The target is a bacterial non-specific protein-tyrosine kinase, possibly a single domain of it.

Target sequence: MQWLRRIMGNGEERCGCENPAMKFSQPGCSGPVYSRTKVVPVSSGALSKNRVVMDEDNQVAEQFKILRTMLFNRTRPKGWTTVQITGFDPGEGKSLVAANLAISLARDSRQTTLLVDLDFRNPTLHNLLDLGPETPGLISYFAGEKGLEEILINPGIDKLTVLPAGGRTLQAPELMGSPKMEALVRELKERYKDRYIIFDTPPMNAFPDALVFSEYVDSIILVARAGHTLRTSVENTVNLVPREKVLGMVFNGVKSKDLLGEYKGKAN

Starting minibinder: SEEELRRLVEELIELGLVFAIKMTRGGTILKIEITLTVHSSNSASVIIDIEYIDKDTGEEKILTFRIKFFPLN

Predicted complex (target, then binder):
Amino acid sequence: MQWLRRIMGNGEERCGCENPAMKFSQPGCSGPVYSRTKVVPVSSGALSKNRVVMDEDNQVAEQFKILRTMLFNRTRPKGWTTVQITGFDPGEGKSLVAANLAISLARDSRQTTLLVDLDFRNPTLHNLLDLGPETPGLISYFAGEKGLEEILINPGIDKLTVLPAGGRTLQAPELMGSPKMEALVRELKERYKDRYIIFDTPPMNAFPDALVFSEYVDSIILVARAGHTLRTSVENTVNLVPREKVLGMVFNGVKSKDLLGEYKGKAN
Amino acid sequence: SEEELRRLVEELIELGLVFAIKMTRGGTILKIEITLTVHSSNSASVIIDIEYIDKDTGEEKILTFRIKFFPLN
Repeated sequence: MQWLRRIMGNGEERCGCENPAMKFSQPGCSGPVYSRTKVVPVSSGALSKNRVVMDEDNQVAEQFKILRTMLFNRTRPKGWTTVQITGFDPGEGKSLVAANLAISLARDSRQTTLLVDLDFRNPTLHNLLDLGPETPGLISYFAGEKGLEEILINPGIDKLTVLPAGGRTLQAPELMGSPKMEALVRELKERYKDRYIIFDTPPMNAFPDALVFSEYVDSIILVARAGHTLRTSVENTVNLVPREKVLGMVFNGVKSKDLLGEYKGKAN
Repeated sequence: SEEELRRLVEELIELGLVFAIKMTRGGTILKIEITLTVHSSNSASVIIDIEYIDKDTGEEKILTFRIKFFPLN
């Protein structure tokens, strides 16, 4: 964590990628048309307040290492590299799960990761990563005002690049289902074959955005919140999602301290 | 307390079962196995394995659904 406060705001000269394809997937490197990525160092204190865990020795970081391992086991044999994070209802902590998973993936010794904020209704990743409220992002890209190289950010975390939302729009479902969005996802996937791409998207029951977008990704993780997510919301979502893409469910806000030992149960 | 923990585990399993059973798309359920694994003082996984007969093909299939706990509050 304290090394983040020492990172200078110039990562462009670090773009010493191993080969052209890997060059665009490494931290500090931009995509295929990019020679460098802007580094915006974040405060370790701000990350801790937002429950974004940088320290590998933290118990929360260990939990996300386990989730990362489960993700690798389910996705790598299939060549799946795109993962959509969504939830059932607002307030489930999906963006926090997305950020911590992306950081955990980037801390794997050979894994680069791209974290993409596609919640154009309530973008939160810029706040979680302490990037500032006026950070330019995908809204400007889709408006034709900025190229991807101008909005890609390394938040001072090795092997992690971020595409922030850059604002809000009432036309979020049209953006999420647009041909330009599909082309962007395809370009990101093909240019970064071993790079994991984590998409933070709105909850399924609040808006059509996440459902429309789900056609473009390999896999989906659903985030629920203990004591918050309703059974009826879960039932509604299962009728909507492309079920073959669902890897599983993450329960946020559960204290597992009292879950000692292993239990098995059967139901018919 | 232990009762609060049991209720939380039951809620998580219930939501996971609702989802996993509906993923069989009306298949005939043959068997459901639920495995709880505690990874640390604040991390656990539930694995739900459903053996079922697929409604459309008549084939016996296995669905595995995974739930991961995080104490992020």

All structures and outcomes here are a model's predictions, plausible but never measured.

## Variant 1

The binder's helix residue L15 rests against target R231, V234 and F251, and its third-strand F69 against target V254 and L259. Assume we introduce L15→Q and F69→V. Is binding predicted to drop?

Result: Yes, it is predicted to drop, and the starting design remains the running best. The model cannot place this variant reliably, so there are no new contacts to read. Polar glutamine may suit that greasy patch poorly, but neither swap is tested alone.

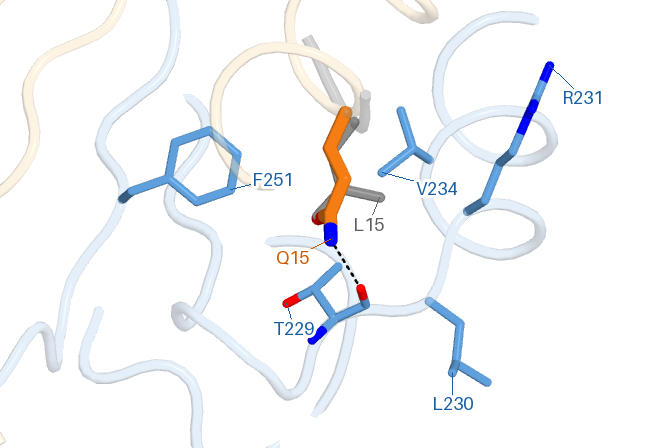
L15→Q near target R231, V234 and F251, with the old side chain gray, the new one orange and target residues blue. In every panel, a dashed line is a polar contact in that particular model; the text goes by what most predictions agree on, which may be fewer bonds.

## Variant 2

On the binder's third strand, R66 touches target M70 and R74, while K68 touches target I66 and L67. Can R66→P with K68→M out-bind the running best in the model?

Result: Yes, it can, and both swaps carry forward. P66 meets target R74, L247 and G248, M68 meets target I66 and M70, and the backbone hydrogen bonds to target M249 and F251 survive. The pair probably helps by ending repulsion with R74 and giving a hydrophobic surface uncharged partners.

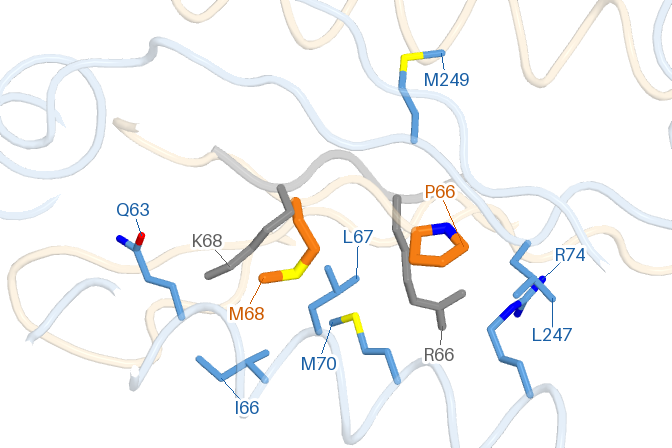
R66→P and K68→M beside target I66, M70, R74 and L247.

## Variant 3

In the binder's helix, L5 contacts target D258 and E14 only grazes target R231. Would you classify L5→V with E14→K as enhancing, reducing or neutral for predicted affinity?

Result: Neutral, so neither is kept. V5 touches target D258, L259 and E262, while K14 still only grazes R231. Neither position seems to contribute much in this design.

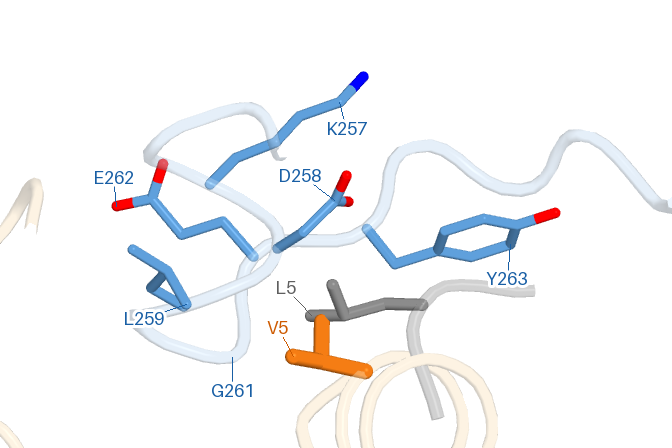
L5→V near target D258, L259 and E262.

## Variant 4

The binder's third-strand F70 sits among target Q63, F64, L67 and V250. True or false: F70→L changes predicted binding very little?

Result: False; predicted binding improves, and L70 joins the running best. Leucine keeps the backbone bonds and all those neighbours except L67, while binder M68 gains target Q63. A flexible hydrophobic side chain may settle more easily here, though the contacts offer no clear explanation.

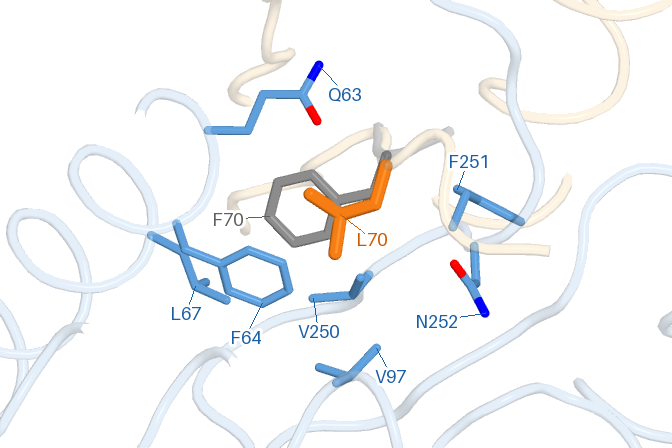
F70→L among target Q63, F64, L67 and V250.

## Variant 5

The binder's loop residue R25 lies against like-charged target R243 and forms a salt bridge with target E244. Its strand residue M68 touches target Q63 and I66. Do you think R25→K with M68→F pushes predicted affinity up or down?

Result: Neither direction, it seems, and the running best stands. K25 stays against R243 without the salt bridge, and F68 touches target I66, L67, M70 and V250. Gains and losses may cancel, or both may be unimportant.

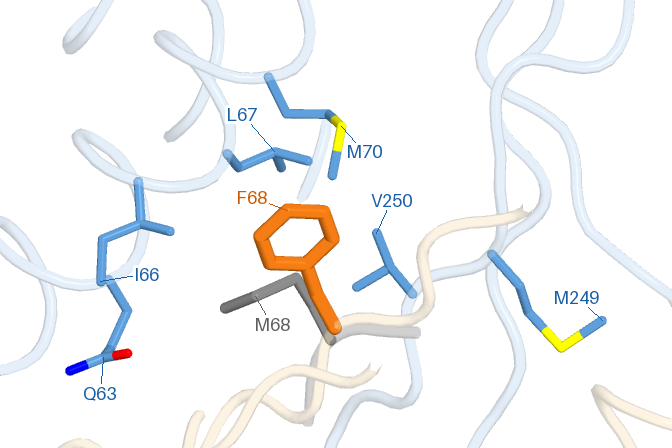
M68→F beside target I66, L67, M70 and V250.

## Variant 6

The binder's helix residue L12 touches target A226 and F251, and P71, in its tail, touches target Q63. How should L12→A with P71→N rank against the running best in predicted binding?

Result: Far above it, and both swaps are kept. A12 retains F251, while binder E11 gains target A226, F251 and a hydrogen bond to the G227 backbone. N71 bonds through its backbone to Q63 and touches target V254 and K255. Alanine may let the helix seat better, and replacing proline frees the backbone; either could drive the gain.

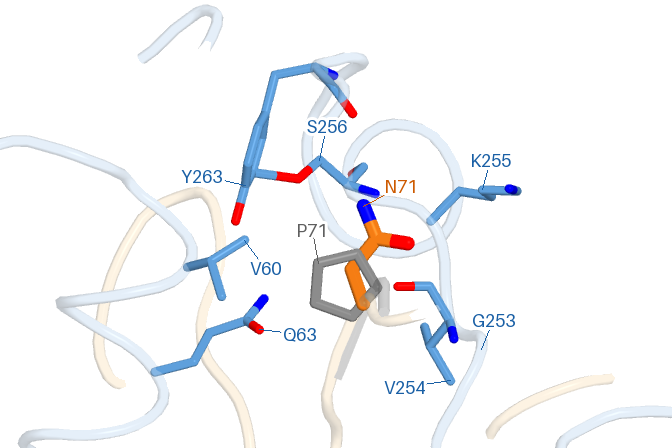
P71→N near target Q63, V254 and K255.

## Variant 7

The binder's helix residue E4 lies near like-charged target D258. On its third strand, F65 touches target G248 and M249, and L70 touches target Q63, F64, V97 and V250. Suppose we make E4→A, F65→W and L70→Y. Is binding predicted to drop?

Result: Yes, it is predicted to drop sharply, and all three are discarded. A4 has no lasting contact, W65 adds target V246, and Y70 gains a bond to the Q63 backbone but loses its backbone bond to target V254. Bulkier rings may crowd the strand, but the contacts identify no single cause.

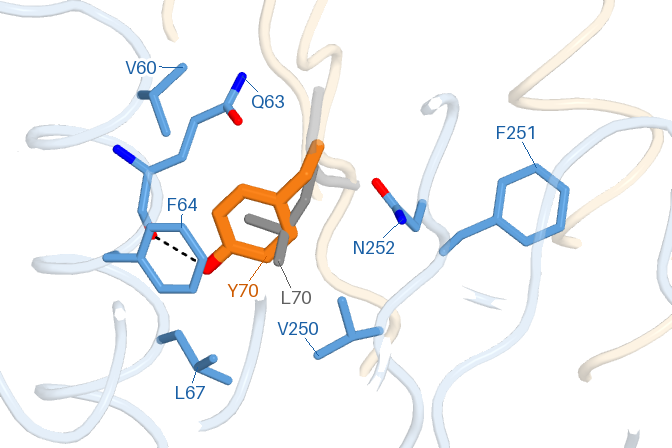
L70→Y among target Q63, F64, L67 and V250.

## Variant 8

Binder L70 occupies that same pocket, while neighbouring N71 touches target Q63, V254 and K255. Is L70→Y with N71→Q expected to out-bind the running best?

Result: No, it ties and is set aside. Y70 leans on target F64 with its backbone bonds intact, and Q71 trades K255 for a hydrogen bond to target S256. Tyrosine can apparently be accommodated, which shifts suspicion for the previous drop toward F65→W, E4→A or the combination.

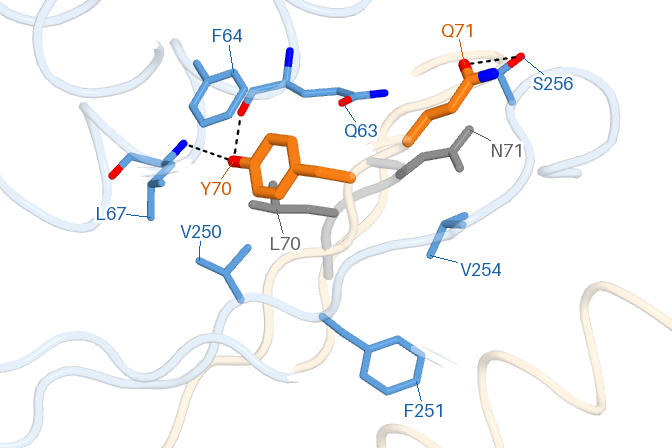
L70→Y and N71→Q near target Q63, F64, V254 and S256.

## Variant 9

S40, on the binder's first strand, has no consistent contact with the target. Is S40→M predicted to be affinity-enhancing, affinity-reducing or neutral?

Result: Neutral, so serine stays. Methionine finds no stable partner either, suggesting that this position lies outside the working interface.

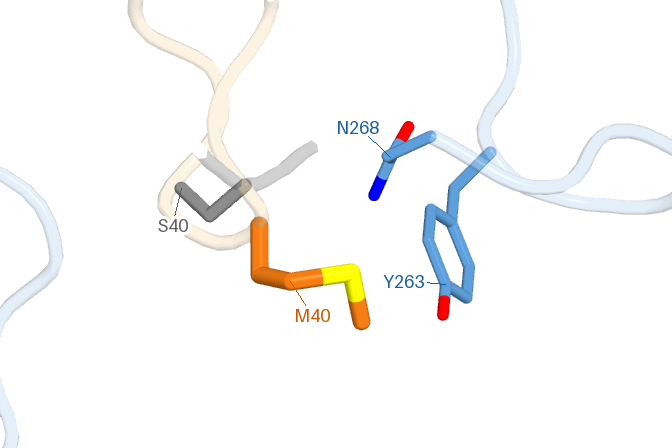
S40→M shown with target Y263 and N268.

## Variant 10

The binder's helix residue F19 nestles among target F88, L222, V234, T237, V238, V241 and V246. Its second-strand A44 brushes target L259, and its P66 touches target M70, R74, L247 and G248. True or false: F19→L, A44→L and P66→V together change predicted binding very little?

Result: True, and none is kept. L19 holds F88, L222, V234 and V238, L44 reaches target L260, and V66 keeps M70 and its backbone bond. Leucine seems to preserve the heart of the hydrophobic contact, though gains elsewhere could mask a cost.

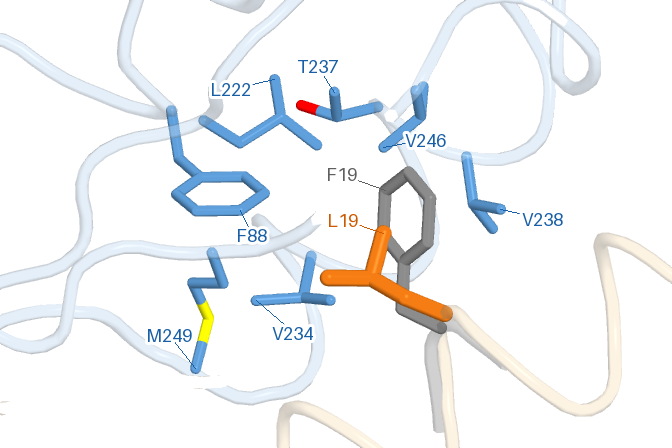
F19→L among target F88, L222, V234 and V238.

## Variant 11

The binder's helix residue L15 touches target T229, R231 and V234. On its third strand, M68 touches target Q63, I66, L67 and M70, and F69 touches target F251, V254 and L259. In your view, do L15→F, M68→V and F69→V move predicted affinity up or down?

Result: Up, and all three carry forward. F15 adds target L230 and F251, V68 keeps L67 and M70, and V69 just skims F251. The new ring may fill space near F251 as the strand's ring leaves, but the credit belongs to the set.

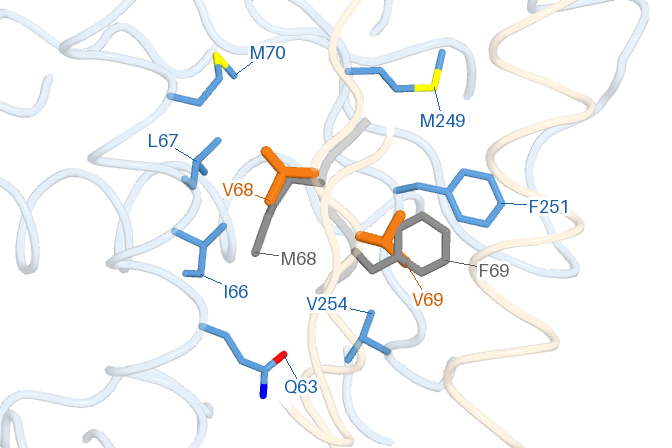
M68→V and F69→V near target L67, M70, F251 and V254.

## Variant 12

The binder's helix residue E11 touches target A226 and F251 and hydrogen-bonds to the target's G227 backbone. Where should E11→L rank against the running best in predicted binding?

Result: Level with it, so E11 remains. Leucine keeps only F251. The hydrogen bond appears dispensable, or hydrophobic contact makes up for it.

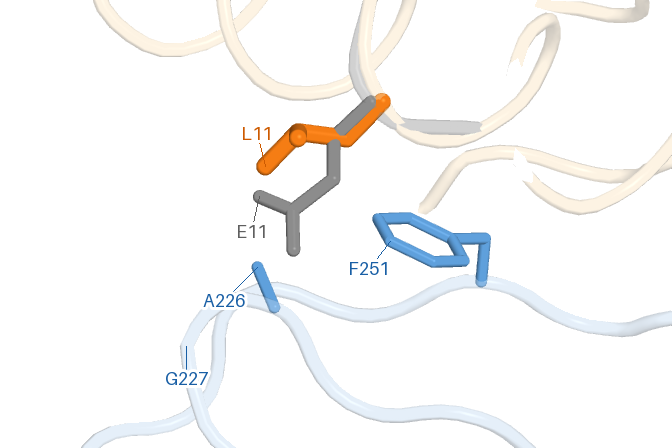
E11→L beside target A226, G227 and F251.

## Variant 13

Binder F15 covers the target patch around L230 and F251, the binder's loop residue N42 touches target Q63, and its V68 touches target L67 and M70. Assume F15→L, N42→G and V68→Q go in. Is binding predicted to drop?

Result: No, it is predicted to stay level, and the running best is unchanged. L15 gives up L230 and F251, G42 hardly reaches Q63, and Q68 keeps L67 and its backbone bonds. Strand pairing may matter more than the side chain at 68, and the ring at 15 seems optional.

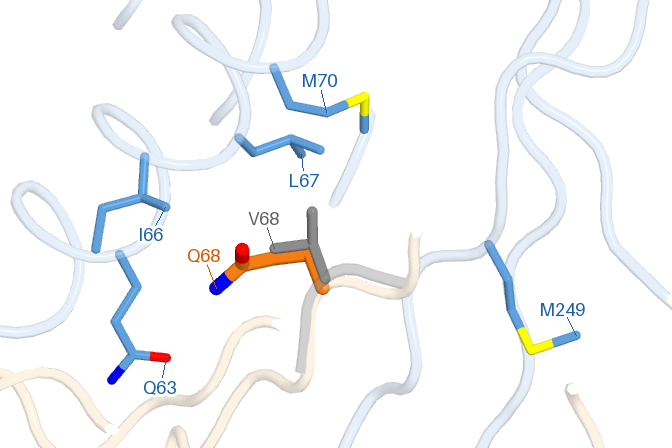
V68→Q near target I66, L67 and M70.

## Variant 14

In the binder's helix, A12 touches target F251, and E14 now forms a salt bridge with target R231. Can A12→L with E14→K beat the running best in predicted binding?

Result: No, it falls far short and is discarded. L12 still touches F251, but K14 has no lasting target contact. Leucine may crowd the helix, and lysine replaces an attraction with a like charge. E14→K is tolerated in variant 3, where there is no bridge to lose, so any cost from it probably depends on context.

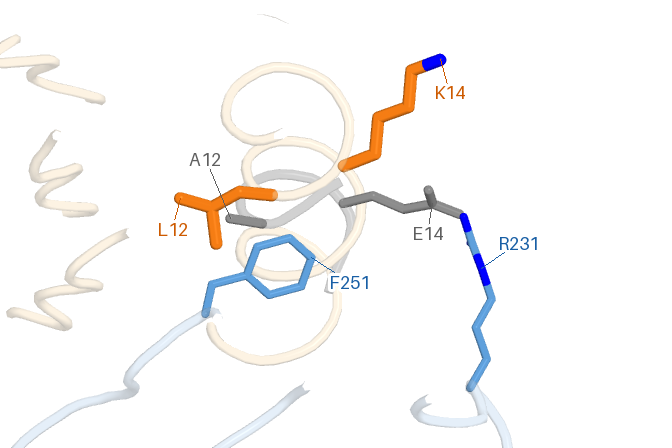
A12→L and E14→K beside target R231 and F251.

## Variant 15

In the binder's loops, R25 lies against like-charged target R243, and N42 against target Q63. How would you classify R25→Q with N42→G for predicted affinity: enhancing, reducing or neutral?

Result: Neutral, and neither is adopted. Q25 hydrogen-bonds to R243, while G42 nearly loses Q63. Water may screen charges at these loops, leaving little to gain from better pairing.

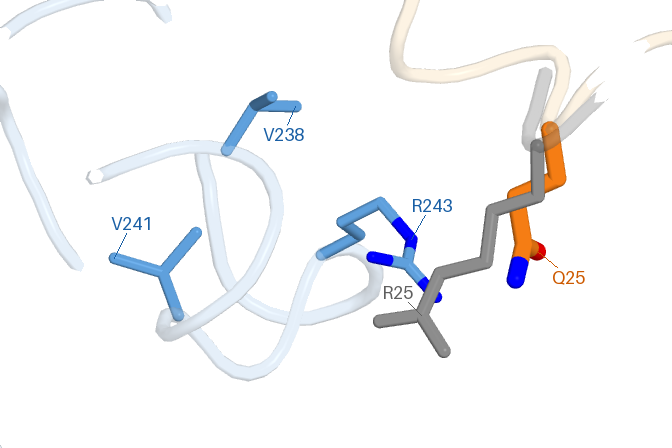
R25→Q near target V238, V241 and R243.

## Variant 16

On the binder's third strand, I67 touches target M249 and V69 skims target F251. Its tail residue L72 touches target F64 and N252 and bonds through its backbone to target Q63. True or false: I67→V, V69→L and L72→P leave predicted binding much the same?

Result: True, so the running best holds. V67 keeps M249, L69 rests on F251, and P72 shifts to target V60 and V254, with a backbone bond to target R51. The tail seems able to exchange one set of partners for another.

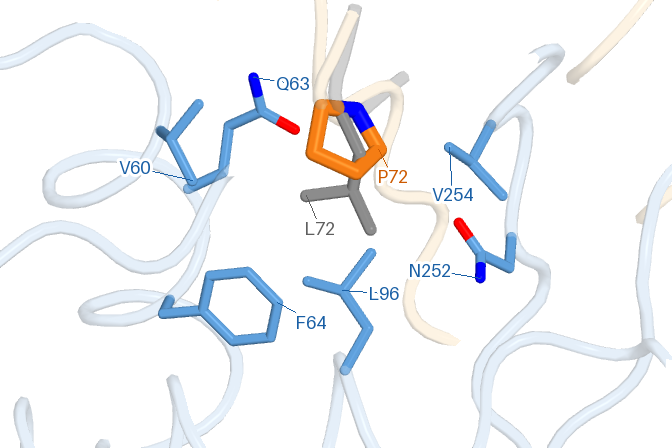
L72→P among target V60, Q63, F64 and V254.

## The overall best

Variant 11 is the best design, with predicted binding far better than the start. It carries L12→A, L15→F, R66→P, K68→V (by way of methionine), F69→V, F70→L and P71→N.

Final sequence: SEEELRRLVEEAIEFGLVFAIKMTRGGTILKIEITLTVHSSNSASVIIDIEYIDKDTGEEKILTFPIVVLNLN

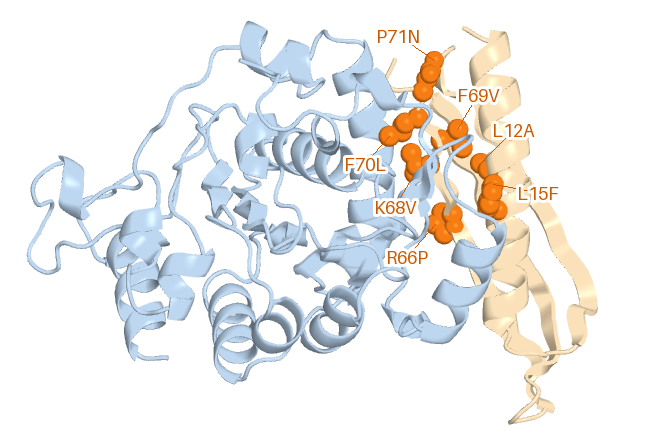
The final complex, with the target pale blue, the binder pale orange and side chains that differ from the start as orange spheres.

## What this target wants

The predictions favor a binder strand whose backbone, at positions 66, 68 and 70, pairs with target M249, F251 and G253. They prefer uncharged residues at 66 and 68, such as proline and valine, and leucine over phenylalanine at 70, where tyrosine can also fit. Asparagine or glutamine at 71 allows a backbone bond to target Q63.

On the binder's helix, they favor leucine or phenylalanine at 15 and 19, facing the hydrophobic surface around target V234. Small alanine suits 12, beside target F251, and glutamate at 14 complements target R231.

The features to avoid are inferred from combined swaps, so each remains a suspicion: positive charge facing target R74 or R231, bulk at binder position 12, a polar residue at 15 and tryptophan at 65. Extra contacts alone, particularly at the edges of the interface, often leave predicted binding unchanged.